A nanobody against a TIGR02301 family protein from Microvirga

Target sequence: MRSTRHGPCLMAPHRWAILIGGSKTAGFSTAVILAYLLSCPVGAQIRDPQQAALDDFVAARMLGTKCPSWQIDLAEARTRFAQLNLQPTDWQDGGRHASFFDERLSYYGSLLSRMSETRACAAAEEAFGPVGRVRRGWMKRQ

Starting nanobody sequence: QVQLQESGGGLVQAGGSLRLSCAASGSIAGADFVGWYRQAPGKQREFVAISVMGVTKYAGSVKGRFTISRDNAKNTVYLQMNSLEPEDTAVYYCNVDIGKNAYWGQGTQVTVSA

The two are predicted to dock like this:
């Protein structure tokens, strides 16, 4: 069985570890981040830049539903999508990224259902805040 | 400053339909994101439907049953909910992003009895 670009490791622990890893907080540690990465080592990183941006967009938006003090700044995401020539037709139903986008929505919805608000807010700030490690400035404090 | 008010919730039997409305106190014509979320008792707020950047998406559990729409002239966002199930019971919140600010309504209760 060949491994696809979005096969069994679509849970992208690399980005997920960053999202939950508020590494500077007392409740999280580098060991937790490393252990999470090891649970999906092969194919964990999303290599397609358009898919990586969509994944980050879904993650940021879903974090905002869990953490009311942080909300996605759509202008930042729109700018990045434009830079990547990522158009709405690419991820709406029937688009080449539609199944990927839908799977990531489902994945983050399930994962965040098990996450505390405190962890979600730490992840939002750490990954997407003003000095965020994944997409700097993609989320703003409300 | 935009204020959002949801309405249209209530008690409905399984298989029934409801249409939720979210009236904005100001223009939503420039809104890049409109969405509906829900929160069941003891659970976290979850995504239901979004319309963003020209794309409309639904949570898998409501796809085919729910439809988001909006009427910019009335500054109102809608959620048509068909074939309701008891698992759809929740407080439903609308969300509209304009500029760099997210606005949320106070919520409307939807209760689906078996």
């Amino acid at each position: 069985m060949r491994s696809t670009r979005h096969g069994p490791c679509l849970m992208a622990p690399h980005r997920w570890a960053i999202l939950i890893g508020g590494s500077k907080t007392a409740g999280f540690s580098t060991a937790v981040i490393l252990a999470y990465l090891l649970s999906c080592p092969v194919g964990a990183q999303i290599r397609d830049p358009q898919q990586a941006a969509l994944d980050d967009f879904v993650a940021a938006r879903m974090l905002g539903t869990k953490c009311p003090s942080w909300q996605i700044d759509l202008a930042e995401a729109r700018t990045r999508f434009a830079q990547l020539n990522l158009q709405p037709t690419d991820w709406q139903d029937g688009g080449r990224h539609a199944s990927f986008f839908d799977e990531r929505l489902s994945y983050y919805g399930s994962l965040l259902s098990r996450m505390s608000e405190t962890r979600a807010c730490a992840a939002a700030e750490e990954a997407f805040g003003p000095v965020g490690r994944v997409r700097r400035g993609w989320m703003k404090r409300q | 400053q935009v204020q959002l008010q949801e309405s249209g919730g209530g008690l409905v039997q399984a298989g029934g339909s409801l249409r939720l409305s979210c009236a904005a106190s100001g223009s939503i014509a420039g809104a890049d994101f409109v969405g509906w979320y829900r929160q069941a008792p003891g659970k976290q707020r979850e995504f239901v439907a979004i319309s963003v950047m020209g794309v409309t998406k639904y949570a898998g559990s409501v796809k085919g049953r729910f439809t988001i729409s909006r009427d910019n002239a009335k500054n109102t966002v809608y959620l048509q909910m068909n074939s309701l199930e008891p698992e759809d019971t929740a407080v439903y919140y609308c969300n509209v992003d304009i500029g760099k600010n997210a606005y949320w309504g106070q919520g409307t209760q939807v209760t689906v009895s078996a």

The site is mostly helical. The target's Phe57, Leu74, Phe81 and Trp91 form a hydrophobic patch that receives the nanobody's CDR2. Nearby, the target's Arg61 faces CDR3, its Arg78 faces CDR1, and its Asp93 and Asp102 offer negative charge. All structures and outcomes here are computed, and none comes from an assay.

Numbering runs sequentially along each chain and follows no antibody scheme. Mutations are always in the binder, and each variant is compared with its parent, the best design up to that point.

The first mutation is valine 52 to isoleucine, in CDR2, and predicted binding improves. Valine lies against the target's Phe57, Leu74 and Trp91. Isoleucine keeps both aromatic partners and exchanges Leu74 for Arg61, while the binder's Met53 gains contact with Phe57. The extra carbon probably fills this greasy space more snugly. The variant becomes the parent.

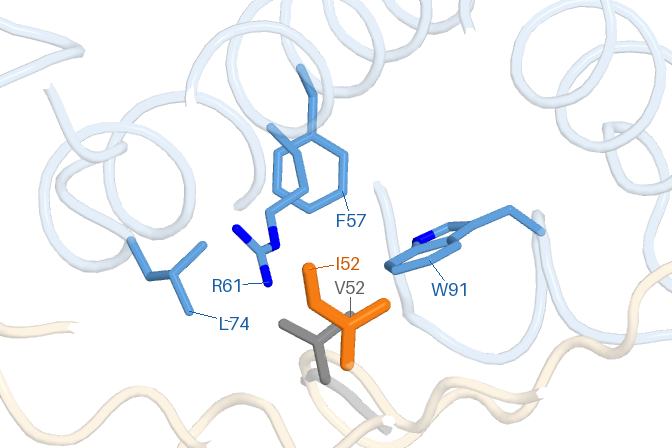
Valine 52 to isoleucine beside Phe57, Arg61, Leu74 and Trp91, with the old side chain gray, the new one orange and target residues blue. Each close-up shows one of several predicted models, with close polar atoms joined by dashes; the discussion ignores those that don't recur across predictions.

The binder with aspartate 97 to phenylalanine, in CDR3, should bind far less avidly than the parent. Aspartate forms a salt bridge with the target's Arg61. The ring rests against Arg61 and Gln71 but cannot balance the arginine's charge, which is the likely cost. The parent stays.

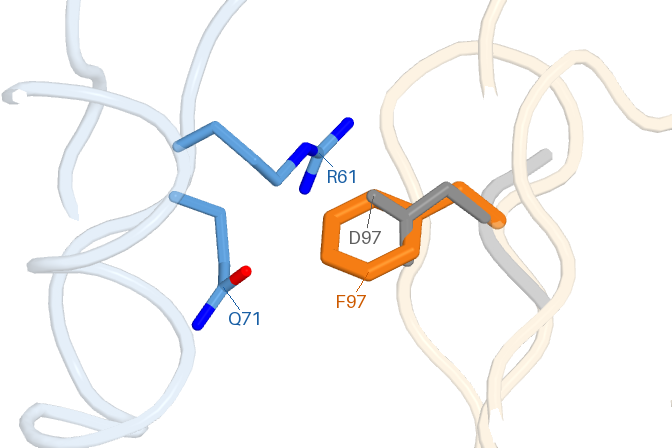
Aspartate 97 to phenylalanine, with the target's Arg61 and Gln71.

Isoleucine 52 to glutamate sharply weakens predicted affinity. The variant has no reliable pose, so its contacts cannot be read. Isoleucine sits among the target's Phe57, Arg61 and Trp91, and burying a carboxylate beside the two rings probably costs more than the arginine could repay.

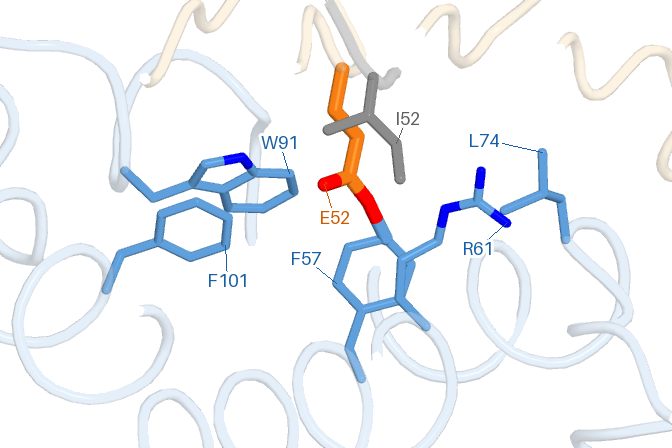
Isoleucine 52 to glutamate among the target's Phe57, Arg61, Leu74, Trp91 and Phe101.

Next, aspartate 97 to phenylalanine is paired with lysine 100 to asparagine, and modelled binding worsens. The ring again gives up the salt bridge, now touching the target's Arg61, Gln71 and Ile72. Lysine 100 only grazes the target, whereas asparagine hydrogen bonds to Asp73 and the backbone of Leu74. These bonds may explain why the loss is smaller than with phenylalanine alone, but neither mutation is kept.

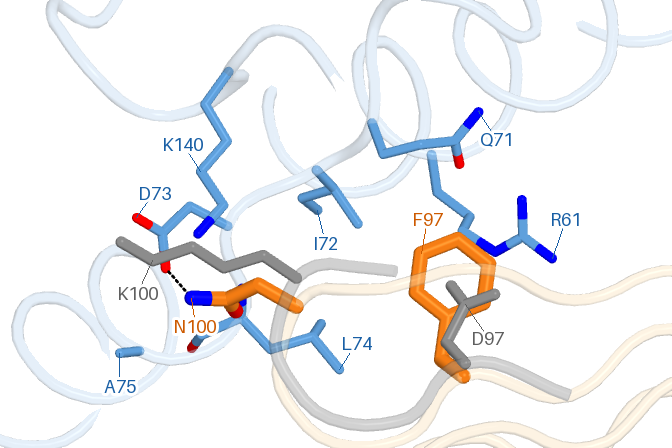
Aspartate 97 to phenylalanine and lysine 100 to asparagine, near the target's Arg61, Gln71, Ile72, Asp73 and Leu74.

A variant with isoleucine 50 to arginine and aspartate 97 to asparagine is expected to bind much more weakly. No dependable complex emerges. Isoleucine 50, in CDR2, just brushes the target's Leu105, an unpromising neighbour for a long cation, and asparagine lacks the charge that pairs with Arg61. Either mutation could be responsible.

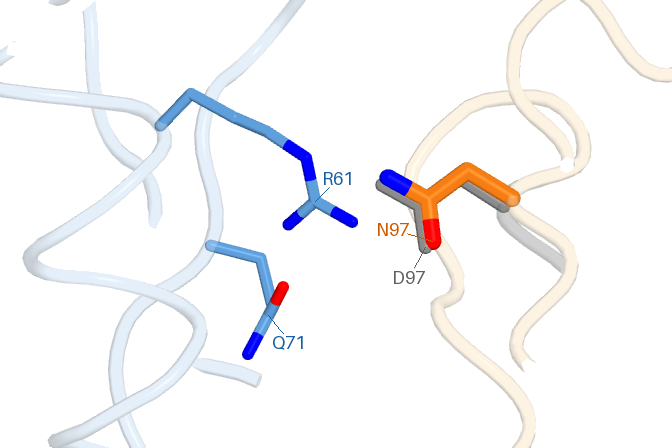
Aspartate 97 to asparagine, laid onto the parent's pose beside the target's Arg61 and Gln71.

Lysine 57 to tyrosine with lysine 100 to threonine greatly lowers computed affinity, leaving the pose uncertain. In the parent, Lys57 of CDR2 forms salt bridges with the target's Asp93 and Asp102, hydrogen bonds to the Trp91 backbone and lies along Gln92 and Phe101. Tyrosine cannot supply that charge. Since Lys100 is peripheral, position 57 is the likelier cause, though it is not tested alone.

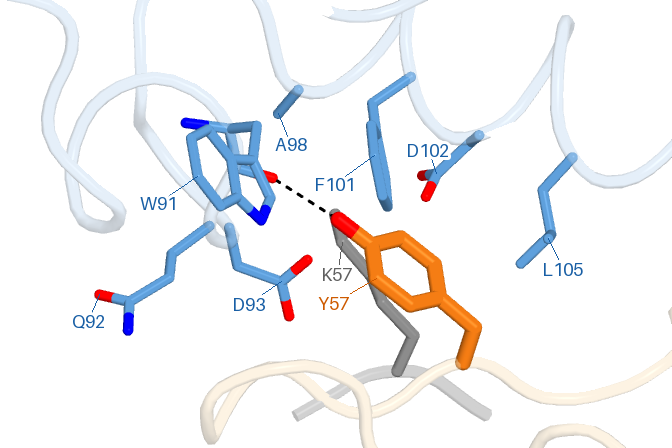
Lysine 57 to tyrosine, with the target's Trp91, Asp93, Phe101 and Asp102.

With valine 55 to isoleucine and asparagine 101 to aspartate, predicted binding declines. Isoleucine meets the same target residues as valine does from CDR2, namely Pro88, Trp91 and Gln92. Position 101, in CDR3, only skims the target's Gln142 in either form. The contacts do not explain the loss, and the parent stands.

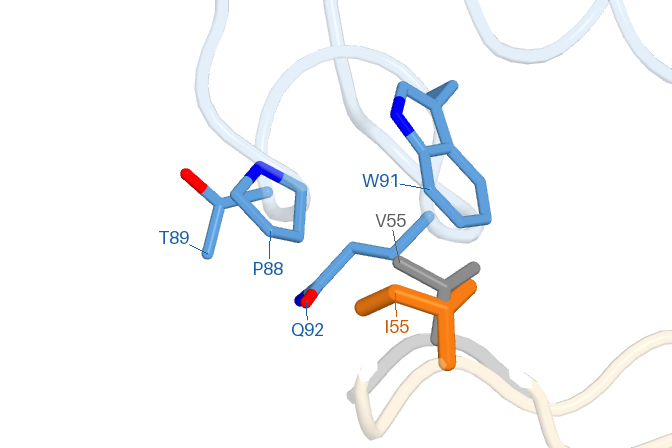
Valine 55 to isoleucine against the target's Pro88, Thr89, Trp91 and Gln92.

The binder carrying aspartate 32 to glutamate and valine 55 to tyrosine should hold the target far less tightly. In CDR1, glutamate preserves the salt bridge to the target's Arg78 but loses contact with Leu74. Tyrosine leaves valine's niche for the target's Phe101, Asp102 and Leu105, hydrogen bonding to the aspartate, and the whole pose shifts. The ring may be too large for the original niche, although the two effects cannot be separated.

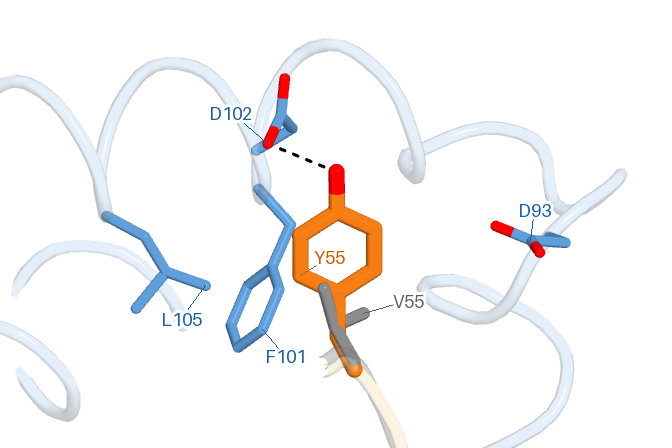
Valine 55 to tyrosine, with the parent laid onto the new pose, near the target's Asp93, Phe101, Asp102 and Leu105.

Isoleucine 52 to arginine together with asparagine 95 to arginine severely weakens predicted affinity, and no convincing pose remains. Both original residues touch the target's Arg61, isoleucine by packing and Asn95, from CDR3, by a hydrogen bond. The mutations would crowd positive charge around a residue that is already positive, so repulsion and bulk are plausible causes.

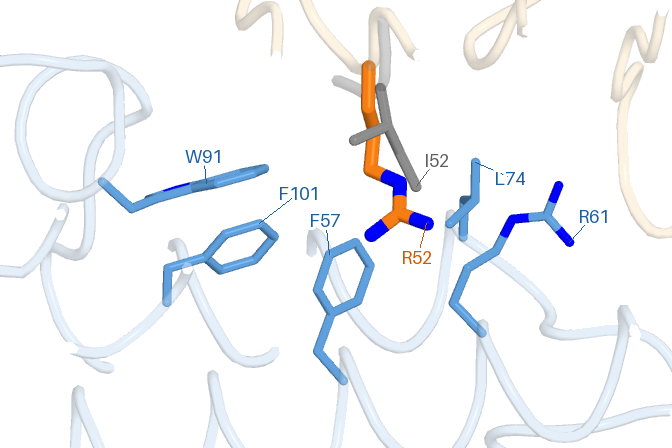
Isoleucine 52 to arginine, laid onto the parent's pose among the target's Phe57, Arg61, Leu74 and Trp91.

For lysine 57 to histidine with asparagine 95 to aspartate, computed binding falls steeply. The complex cannot be placed with confidence. Histidine is shorter than lysine and mostly neutral, so it probably fails to bridge the target's Asp93 and Asp102. Aspartate might in principle suit the target's Arg61, but its own effect is hidden here.

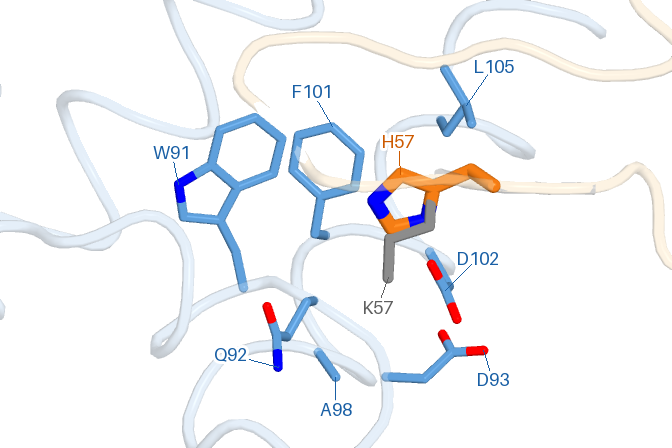
Lysine 57 to histidine, laid onto the parent's pose near the target's Trp91, Asp93, Phe101 and Asp102.

Methionine 53 to glutamine plus aspartate 97 to asparagine should give a far weaker binder, again without a trustworthy pose. Methionine reaches from CDR2 to the target's Phe57, Arg78, Phe81 and Trp91. Glutamine would bring a polar amide into this largely aromatic pocket, while asparagine removes the salt bridge to Arg61. Both may contribute.

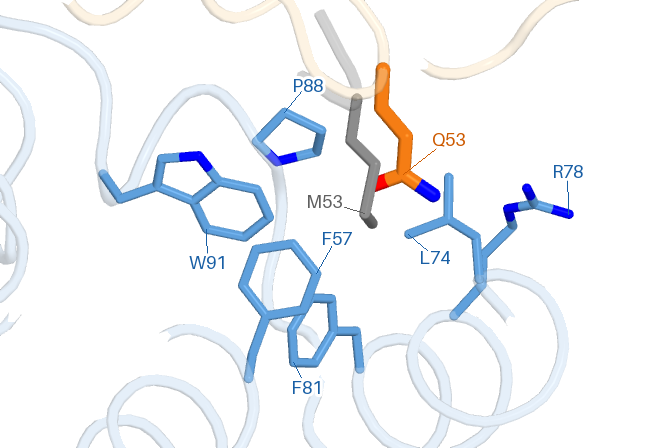
Methionine 53 to glutamine, with the target's Phe57, Arg78, Phe81 and Trp91.

Methionine 53 to leucine leaves predicted affinity about where it is. Leucine retains the target's Phe57, Phe81 and Trp91 and trades Arg78 for Leu74. The pocket seems to accept either aliphatic shape of this size. With no clear gain, the parent keeps methionine.

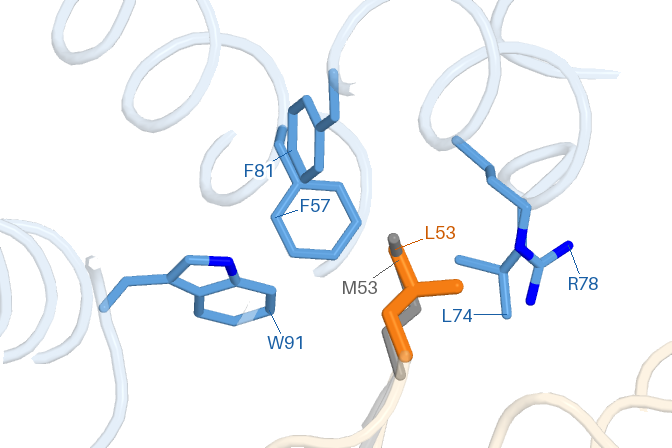
Methionine 53 to leucine among the target's Phe57, Leu74, Arg78, Phe81 and Trp91.

When lysine 100 to asparagine is combined with asparagine 101 to arginine, modelled binding holds roughly steady. Position 100 goes from glancing contacts to a hydrogen bond between its backbone and the target's Gln142, while position 101 still scarcely reaches that residue. These side chains appear to lie at the rim of the interface, and the parent is unchanged.

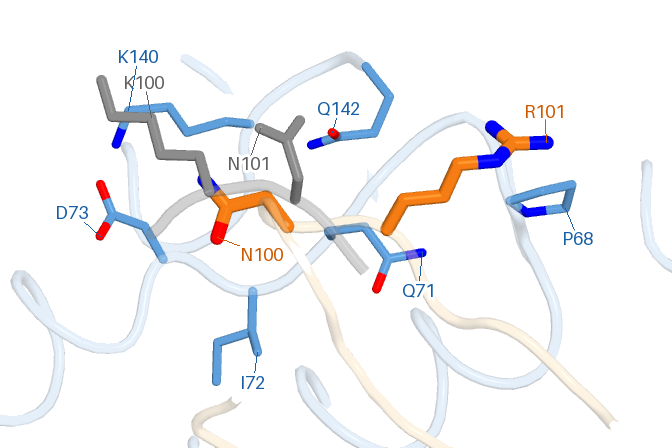
Lysine 100 to asparagine and asparagine 101 to arginine, near the target's Gln71, Asp73, Lys140 and Gln142.

The binder with aspartate 97 to phenylalanine and alanine 102 to aspartate should bind far more avidly than the parent. Alanine, in CDR3, touches the target's Gln71 and bonds through its backbone to Gln142. The new aspartate keeps Gln71 and takes over the salt bridge to Arg61. Phe97 spreads across the target's Arg61, Gln71, Ile72 and Leu74, and the binder's Phe33 gains Phe57, Ile72 and Leu74.

Phenylalanine alone is predicted to be very harmful on this same parent, so the added aspartate makes the difference. Moving the charge apparently frees position 97 for hydrophobic packing, though aspartate 102 is not tried without the ring. Both mutations pass into the new parent.

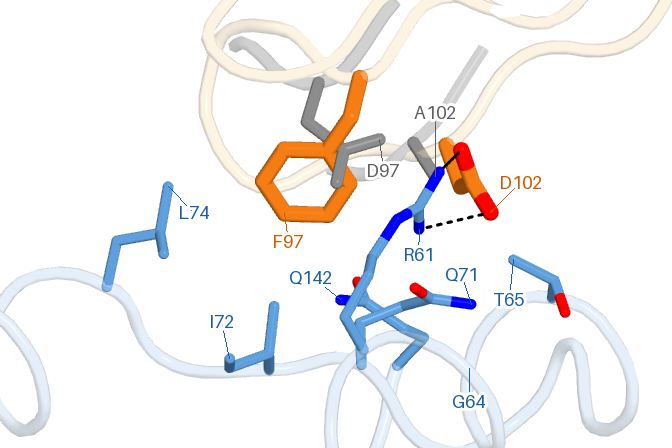
Aspartate 97 to phenylalanine and alanine 102 to aspartate, with the target's Arg61, Gln71, Ile72 and Leu74.

Methionine 53 to leucine with threonine 56 to proline raises predicted affinity. Leucine keeps the target's Phe57 and Trp91 and lets go of Arg78, while the binder's Ile52 gains a backbone hydrogen bond to Trp91. Neither threonine nor proline steadily touches the target. Proline may stiffen CDR2 in a useful shape, but leucine's earlier neutral result comes from a different parent, so the credit cannot be assigned. Both are carried forward.

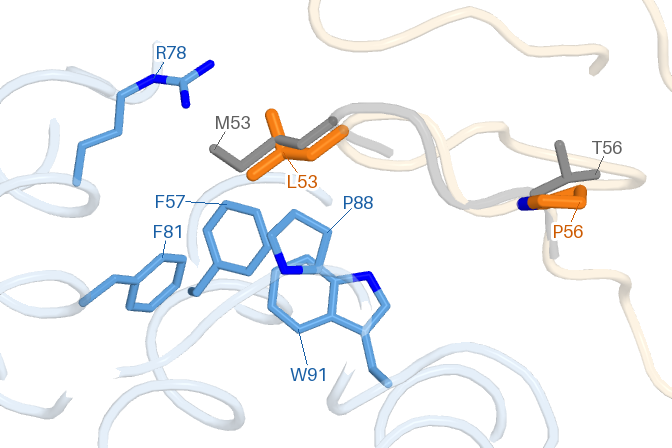
Methionine 53 to leucine and threonine 56 to proline, near the target's Phe57, Arg78, Phe81 and Trp91.

The reversion of aspartate 102 to alanine makes computed binding worse. The salt bridge to the target's Arg61 disappears, contact with Gln71 becomes faint, and the binder's Phe97 no longer lies against Arg61. This single mutation supports the inference that the carboxylate both pairs with the arginine and helps seat the ring. Aspartate is retained.

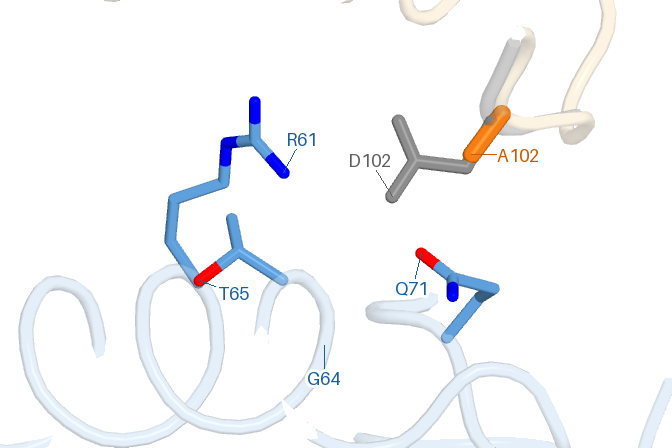
Aspartate 102 to alanine beside the target's Arg61, Gly64, Thr65 and Gln71.

A binder with leucine 53 to phenylalanine and aspartate 102 to glutamine is expected to bind less tightly than the parent. The ring adds the target's Leu74, Phe81 and Pro88 to leucine's partners, and glutamine hydrogen bonds to Arg61, Gln71 and the Gly64 backbone. Yet the salt bridge goes, as do Phe97's contact with Arg61 and Ile52's backbone bond to Trp91. Neutral hydrogen bonds may be a poor substitute for the charge, or the ring may crowd CDR2. The parent stays.

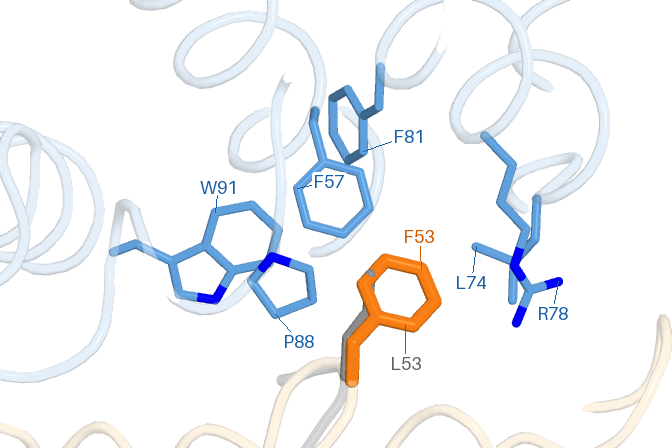
Leucine 53 to phenylalanine among the target's Phe57, Leu74, Phe81, Pro88 and Trp91.

The best design overall carries Ile52, Leu53, Pro56, Phe97 and Asp102. It is predicted to bind far better than the starting nanobody, and its interface is modelled with confidence.

Final nanobody sequence: QVQLQESGGGLVQAGGSLRLSCAASGSIAGADFVGWYRQAPGKQREFVAISILGVPKYAGSVKGRFTISRDNAKNTVYLQMNSLEPEDTAVYYCNVFIGKNDYWGQGTQVTVSA

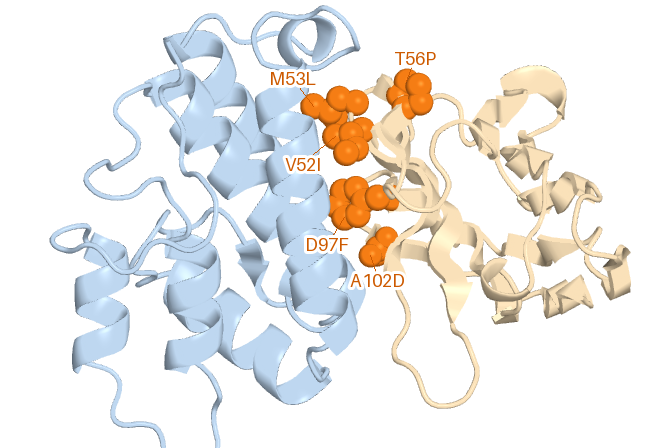
The final complex, with the target pale blue, the binder pale orange and side chains that differ from the start as orange spheres.

Against this target, the predictions favor a hydrophobic CDR2 with well-placed charges on either side. The patch around the target's Phe57 and Trp91 suits isoleucine at binder position 52, leucine or methionine at 53, and valine at 55, with proline at 56 accompanying the leucine. The binder's Lys57 is best left to pair with the target's Asp93 and Asp102, and its Asp32 with Arg78.

The target's Arg61 appears to need a carboxylate from CDR3, beside the hydrogen bond from the binder's Asn95. The favored arrangement supplies it from position 102, leaving phenylalanine at 97 to cover the target's Gln71, Ile72 and Leu74. Binder positions 100 and 101 seem to contribute less. The predictions argue against charge at 52 and against leaving Arg61 without an acidic partner. Less firmly, since these mutations come only in pairs, they discourage arginine at 50 or 95, a polar residue at 53, more bulk at 53 or 55, and any loss of positive charge at 57.